The target was a bacterial HIT family protein, with this sequence: MHQGNILKDEEVTSSYQPGCLFCELPADKFEVLDENELCMTLHDNYPVSDGHCLIVPRRHVSDYFEMNPAEIDAANRLMHRARERLRADDPSITGFNIGTNAGKSAGQSVFHAHIHFIPRRDGDQQDPQGGVRKIFPEKAKYRR

The starting design was a 64-residue minibinder: SEEERRRLRAFLKDAQFYARRIEDLQRRAKTDPEAAEKAKRRGYNEATYERTLAEIAELRRRLA

Backbone model:
Amino acid sequence: MHQGNILKDEEVTSSYQPGCLFCELPADKFEVLDENELCMTLHDNYPVSDGHCLIVPRRHVSDYFEMNPAEIDAANRLMHRARERLRADDPSITGFNIGTNAGKSAGQSVFHAHIHFIPRRDGDQQDPQGGVRKIFPEKAKYRR
Amino acid sequence: SEEERRRLRAFLKDAQFYARRIEDLQRRAKTDPEAAEKAKRRGYNEATYERTLAEIAELRRRLA
């Protein structure tokens, strides 16, 4: 029995779905910027800001709520490293939006959990107040 | 604090994992075309490796 062959399939994942964009990571669509044992940081192919990246578990799970505690911790650590590296490389970054779409009603279109990590810069939006509340644009601002 | 030290150890383990992945793929890339393509797609280069080593050194210093 070859010990090396036993370990190869664990790198793919303990859960894998053929055809899933994040399980397959087609070379022409994704650049892996960072990784740890359970998660990866990927360049977003449709960035809304310079440095927009995705934090993605290696295991195929449908959304954020299916990630286990170790995966949540691993994703959080990658986000901290992404923040440090992005700010070191581009001092114009002054903030971040962090979010995930869980379920079709929230706009999820790829059913493998992924967290958007979006750098923000002063003046990149005309009226940034509200942040993630702008998914309902008429209610995004606090009116007082 | 002990919670902060536990957190720093986890970051150190991650950085060491990433450094080992770069080393492994760069070594395999010398003789394996699939590994060479994978290393290219992951941006495993000298600058990224050196930054990761610097991060490891800093984390070790904070844990000392």

Nothing was tested at the bench, so every structure and every effect on binding here is a model's prediction.

The first design changed the binder's Y to L at position 18 and T to Q at position 48. Y18, in helix 1, had hydrogen-bonded to the backbone of target L33 and rested against D34 and E35, while T48, in helix 3, had no lasting contact. Taken together, the substitutions were predicted to favor binding, and this design became the baseline. L18 only grazed the target, but Q48 now bonded to the L33 backbone, perhaps taking over the tyrosine's job. Binder F11 and E55 gained contacts with target R81, while helix 3 lost contacts with R85.

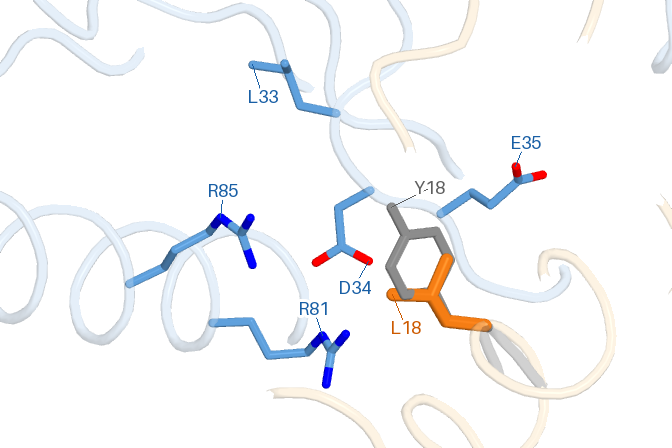
Y to L at position 18 near target L33, D34, E35 and R81, with the old side chain in gray, the new one in orange and target residues in blue. Throughout, dashed lines are the polar contacts of just the one model drawn; the text counts only contacts that most of the models share.

Next came D to S at position 14 and Q to R at position 48. Binder D14, in helix 1, had a hydrogen bond to target N36 and a salt bridge with R77, and Q48 held the L33 backbone. Engineered into the baseline, the pair sharply loosened predicted binding. The model could not place the binder reliably. Removing a negative charge and adding a positive one may suit this arginine-rich target surface poorly.

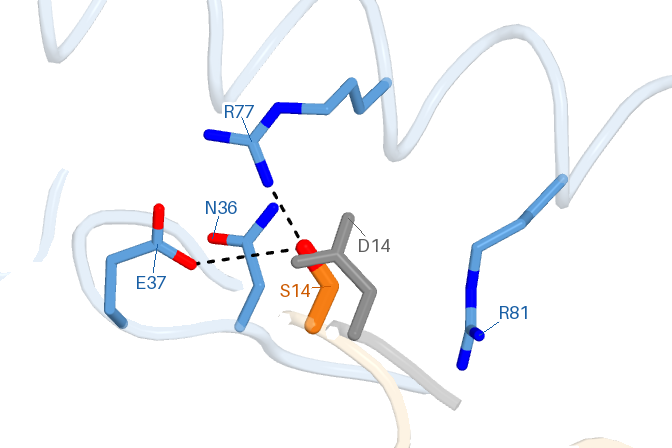
D to S at position 14, with target N36, E37, R77 and R81.

Another design paired D to E at position 14 with A to Q at position 15. D14 had engaged target N36 and R77, and A15 had just brushed R81. The computed verdict was greatly reduced binding, with no trustworthy pose. Glutamate keeps aspartate's charge but reaches farther, so geometry may matter here, although the larger residue at 15 could also be responsible.

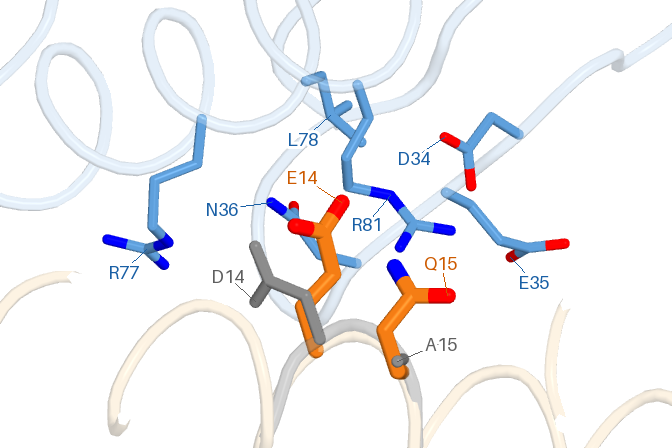
D to E at position 14 and A to Q at position 15, laid onto the baseline pose near target N36, R77 and R81.

R to L at position 7 was tried with A to K at position 15. The old residues, both in helix 1, had lightly touched target H80 and R81, respectively. With these changes, the binder's modelled hold loosened greatly, and its placement became uncertain. Such faint contacts don't explain the loss, though lysine might be repelled by target R81.

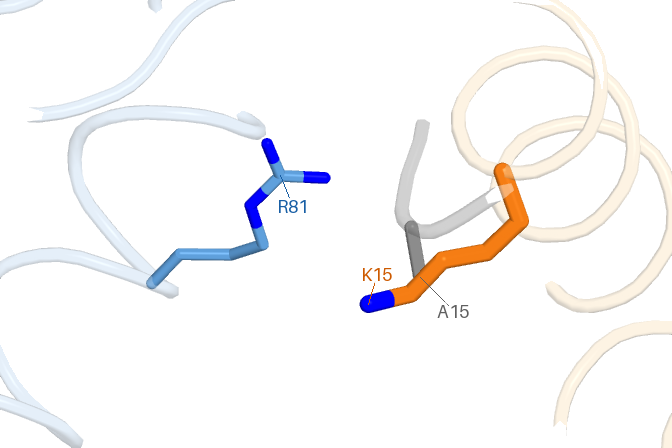
A to K at position 15, beside target R81.

The following design made R to E at position 21 and R to W at position 41. R21, in helix 1, had formed a salt bridge with target E35 despite lying near the like-charged R58, and loop residue R41 had leaned on target A27. The predicted interaction suffered badly, leaving no dependable pose. Reversing the charge at 21 plausibly turned attraction to E35 into repulsion, but the bulky tryptophan may have contributed.

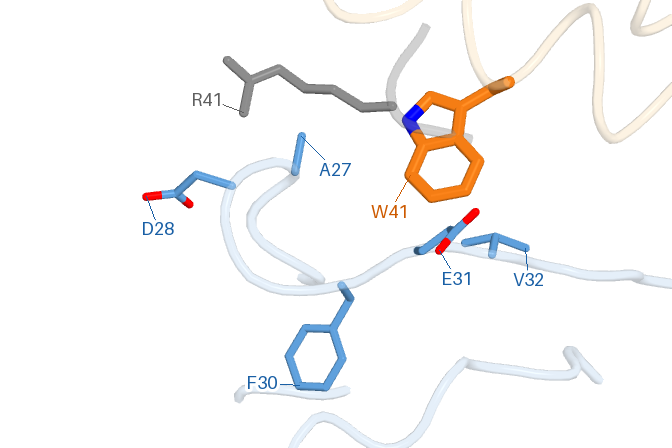
R to W at position 41, overlaid on the baseline pose near target A27, E31 and V32.

F to H at position 17 came with R to K at position 42. F17, in helix 1, had lain across target E35, N36 and E37, and loop residue R42 against V32. The model said the pair greatly weakened the interface, and it offered no convincing arrangement. Histidine, smaller and more polar, may cover that stretch less well than phenylalanine.

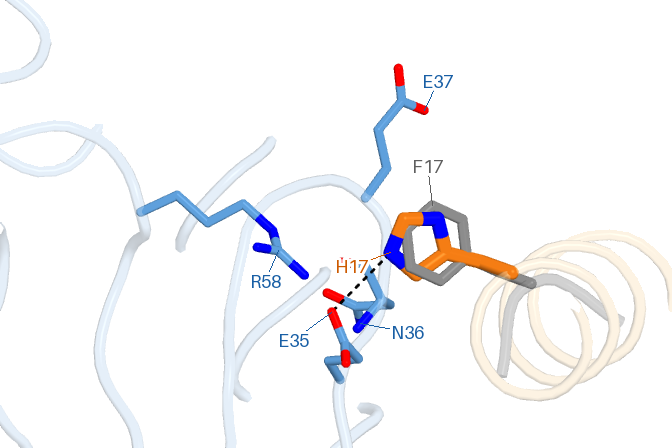
F to H at position 17, with target E35, N36, E37 and R58.

Then came A to Y at position 10 and R to Y at position 21. A10, in helix 1, had sat against target R77, and R21 had paired with E35. Together, the substitutions appeared to strongly disfavor binding in the model, which left the pose unresolved. A large ring may not fit where alanine sat, and tyrosine at 21 cannot replace a salt bridge.

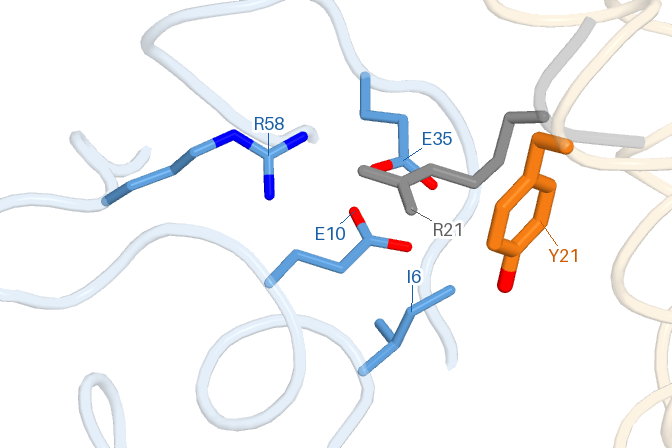
R to Y at position 21, laid onto the baseline pose near target I6, E10, E35 and R58.

D to T at position 14 and R to N at position 21 replaced the binder's salt-bridge partners for target R77 and E35. Built into the baseline, they loosened computed binding severely. No clear pose emerged. Both new side chains can form hydrogen bonds, which suggests that polarity alone could not stand in for the charges.

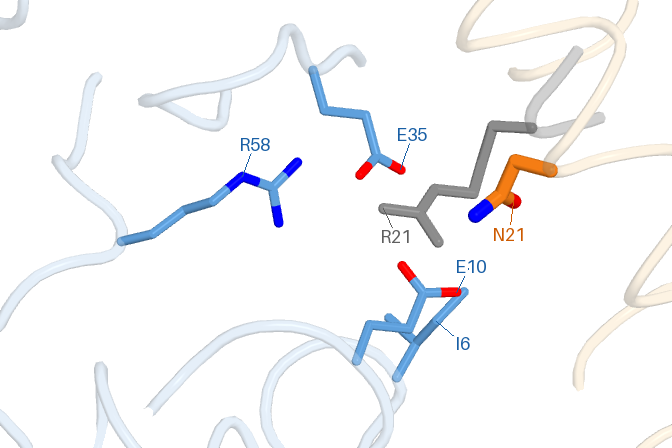
R to N at position 21, superimposed on the baseline pose near target E35 and R58.

The next design combined D to Y at position 14 with Y to H at position 44. D14 had held target N36 and R77, while loop residue Y44 had touched V32 and L33 and hydrogen-bonded to E35. The predicted verdict was much poorer binding, without a reliable pose. The pair probably disturbed both the helix and the loop contacts.

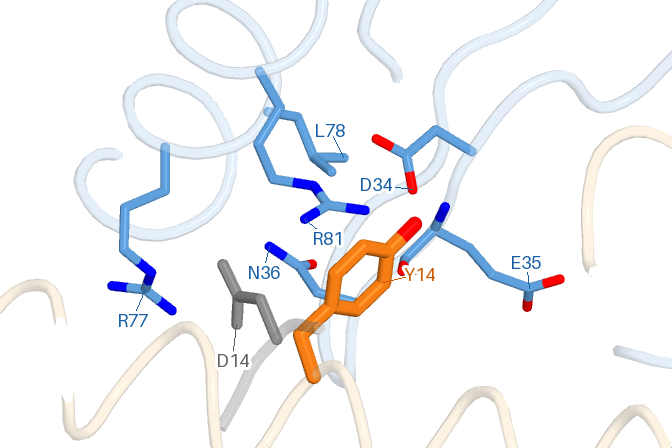
D to Y at position 14, placed on the baseline pose near target N36, R77 and R81.

F to R at position 11 was paired with F to Q at position 17. F11, in helix 1, had nestled against target R77, H80 and R81, and F17 had covered E35 through E37. With both substitutions, the predicted hold loosened markedly. The binder shifted, its R11 merely skimming target R77 and its Q17 skimming E37. Binder K13 gained a salt bridge to E37, but R21 lost its bridge to E35. Flat rings seem useful even on a charged surface, where they can lie against the carbon portions of side chains.

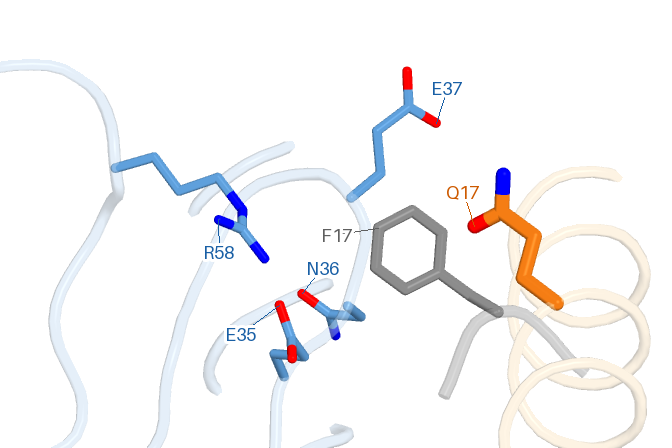
F to Q at position 17, near target E35, N36 and E37.

Another design introduced A to Y at position 15 and Q to Y at position 48. A15 had grazed target R81, and Q48 had bonded to the L33 backbone. The modelled interaction suffered. Y15 pressed against R81, and Y48 kept the backbone bond while adding one to target R85, but binder E55 lost its salt bridge with R81. That loss may have outweighed the added contacts.

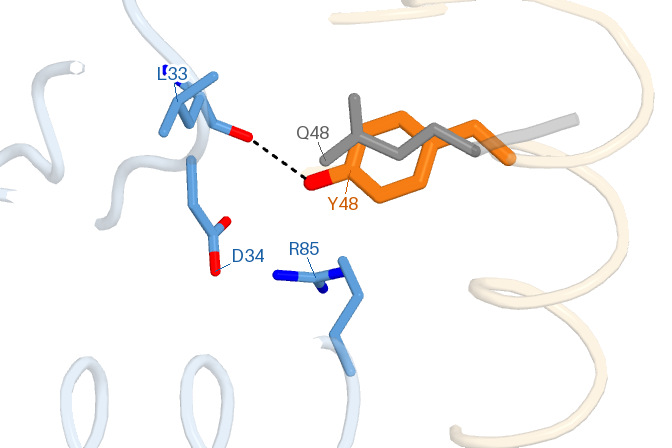
Q to Y at position 48, with target L33, D34 and R85.

L to Q at position 18 accompanied R to K at position 41. L18 had lightly touched target D34, E35 and R81, and R41 had rested on A27. According to the model, the pair weakened the interface. Q18 gained a hydrogen bond to D34 and K41 still met A27, so the contacts don't explain the decline.

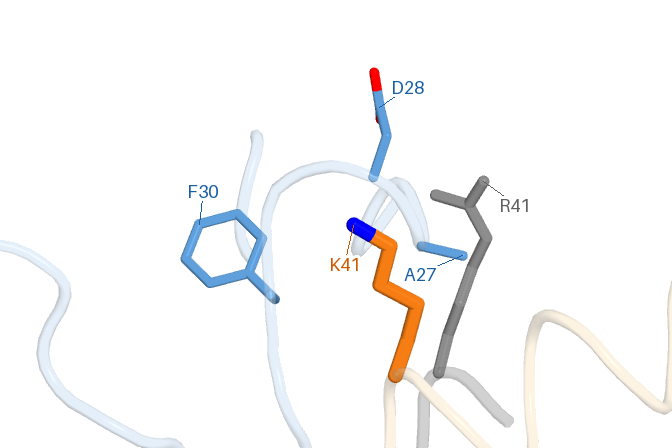
R to K at position 41, near target A27, D28 and F30.

Next were Q to R at position 26, in helix 1, and A to E at position 47, in helix 3. Neither old residue had consistently touched the target. Taken as a pair, they appeared to strongly favor predicted binding, and both joined L18 and Q48 in the baseline. R26 still made no steady contact, and E47 sat near the like-charged target D89. Elsewhere, binder R41 left target A27, and R42 traded V32 for contact with L33 plus a salt bridge and a backbone hydrogen bond to E31. The benefit may have been indirect, through a repositioned loop, and cannot be assigned to either substitution alone.

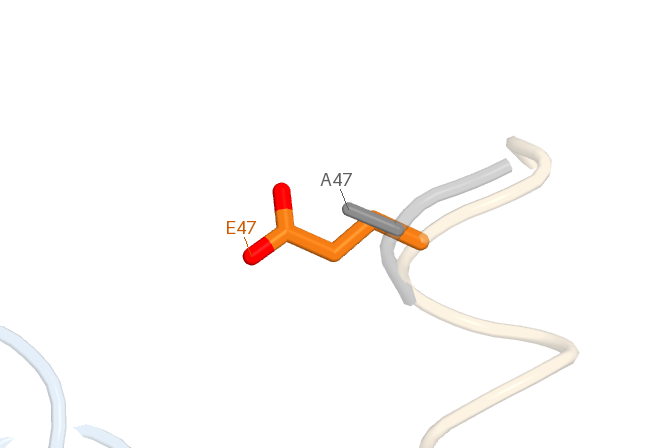
A to E at position 47, with no target residue near enough to draw.

F to W at position 11 was then combined with Y to W at position 44. In this baseline, F11 lay against target R77 and H80, while Y44 touched V32 and hydrogen-bonded to E35. Engineered in, the tryptophans loosened predicted binding. W11 kept the same partners, but W44 bonded to the target's L33 backbone instead, and binder R42 lost its backbone bond to E31. The larger ring at 44 may have unsettled the loop, despite a new salt bridge from binder R41 to E31.

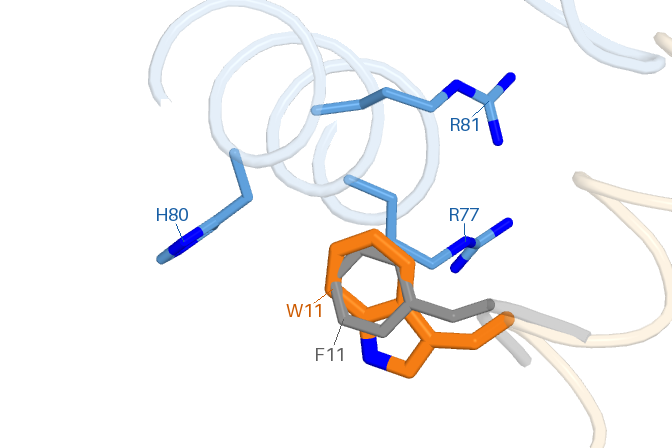
F to W at position 11, beside target R77, H80 and R81.

The following design made D to E at position 14 and L to Y at position 18. D14 had gripped target N36 and R77, while L18 had only brushed D34, E35 and R81. The model's verdict was sharply reduced binding, with no credible placement. Since the starting design had accommodated Y18, suspicion falls mainly on the longer acid at 14.

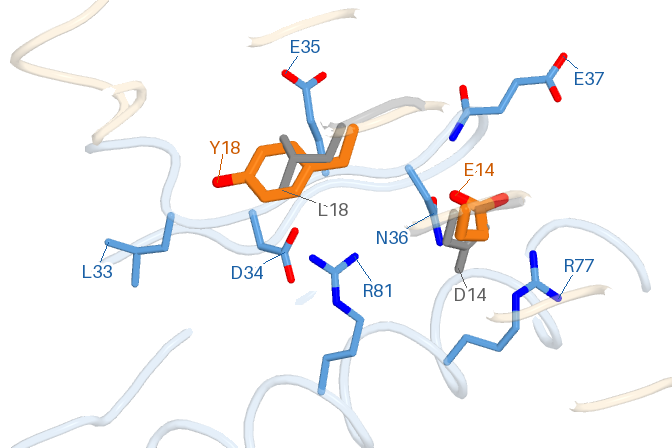
D to E at position 14 and L to Y at position 18, laid onto the baseline pose near target D34, E35, N36 and R77.

F to A at position 11 came with R to K at position 51. F11 had contacted target R77 and H80, and R51, in helix 3, had lain along R85 and formed a salt bridge with D89. With these changes, the computed hold slackened greatly. Neither new residue kept a steady contact, the binder shifted, and its R42 swapped target E31 for E35. Alanine probably left a gap, and lysine may lack the reach of arginine.

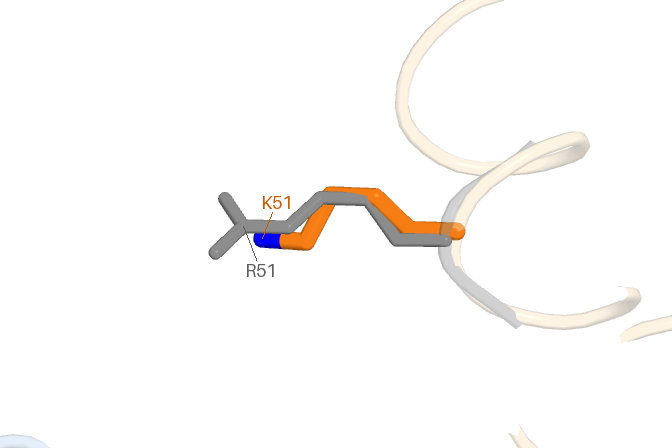
R to K at position 51, with the old binder laid onto the new pose and no target residue close enough to show.

D to Q at position 14 was tried with L to T at position 18. D14 had bonded to target N36 and R77, and L18 had skimmed D34, E35 and R81. The predicted interaction suffered heavily, and the pose was uncertain. Glutamine is neutral and longer than aspartate, again suggesting that this site prefers a short acid.

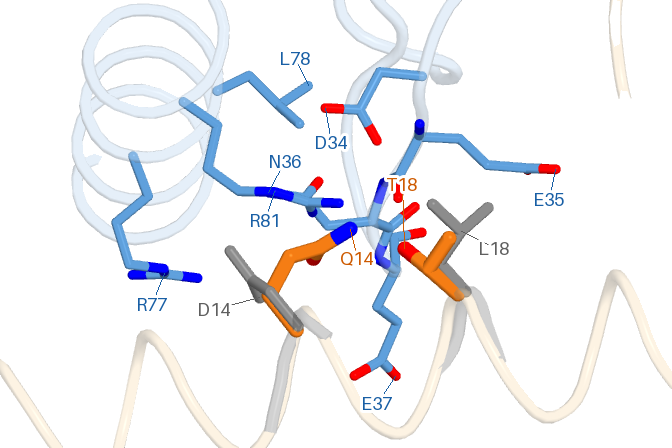
D to Q at position 14 and L to T at position 18, overlaid on the baseline pose near target D34, N36, R77 and R81.

Another design made R to H at position 42 and E to D at position 55. R42 had engaged target E31 and L33, and E55, in helix 3, had bridged to R81 and R85. The model said the pair weakened the interface. H42 rested on target V32, while D55 kept only the bridge to R85 and sat near the acidic E84. Binder Q48 also lost a hydrogen bond to R85. The lost charge pairs probably cost more than binder R41 recovered through new contacts with target L25, A27 and V32.

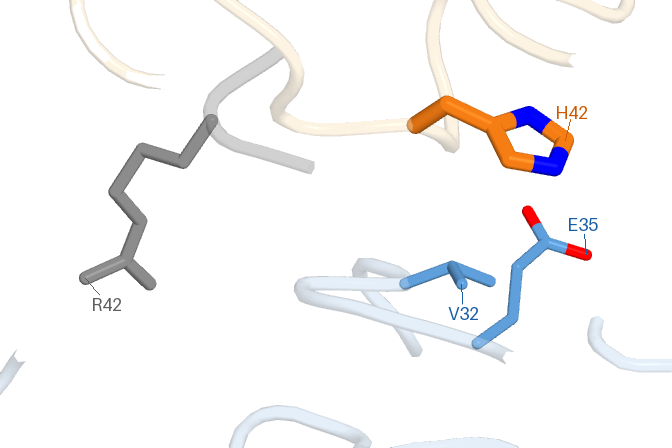
R to H at position 42 near target V32 and E35, with the old binder laid onto the new pose.

F to N at position 17 was paired with L to Y at position 18. F17 had spanned target E35, N36 and E37, while L18 had made only glancing contacts. Together, they appeared to strongly disfavor binding in the prediction, which gave no reliable pose. As with histidine and glutamine, a polar residue at 17 may have been unable to replace the phenyl ring.

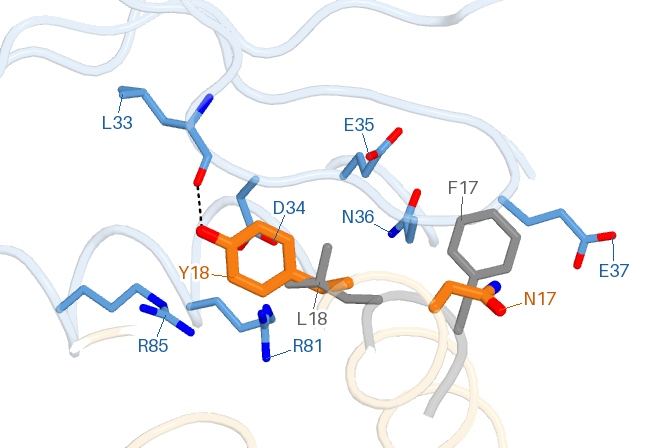
F to N at position 17 and L to Y at position 18, with target L33 through E37, R81 and R85.

The best design overall carried Y to L at position 18, Q to R at position 26, A to E at position 47 and T to Q at position 48. It was predicted to bind far better than the start, with a confidently modelled interface.

Its sequence was: SEEERRRLRAFLKDAQFLARRIEDLRRRAKTDPEAAEKAKRRGYNEEQYERTLAEIAELRRRLA

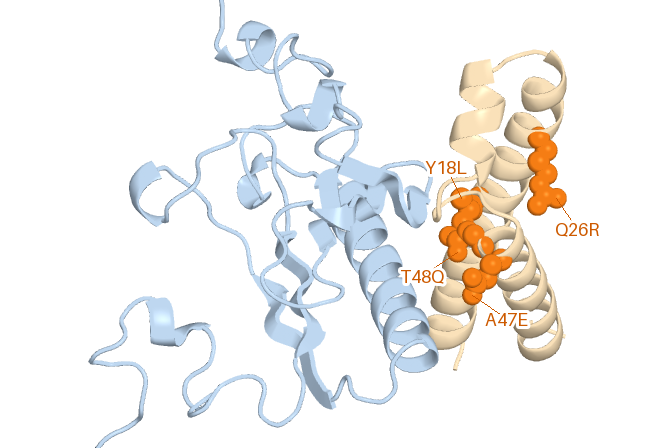
The whole final complex, with the target in pale blue, the binder in pale orange and side chains that differ from the start as orange spheres.

Against this target, the predictions favored a helix 1 with a short acid, D14, for target N36 and R77, flanked by phenyl rings: F11 against R77 and H80, and F17 across E35 to E37. They also favored small residues at binder positions 10 and 15, and R21 opposite target E35. In the binder's loop, they preferred R42 for target E31 and Y44 for E35. In helix 3, they preferred Q48 for the target's L33 backbone, R51 for D89, and E55 for R81 and R85. The binder's R26 and E47 were worth keeping as a pair, though neither bonded to the target.

Because substitutions always came in pairs, these single-position preferences remain inferences. Still, the predictions argued against replacing the binder's D14, even with glutamate, giving up R21, trading either phenylalanine for a small or polar residue, or adding bulk simply to make more contacts.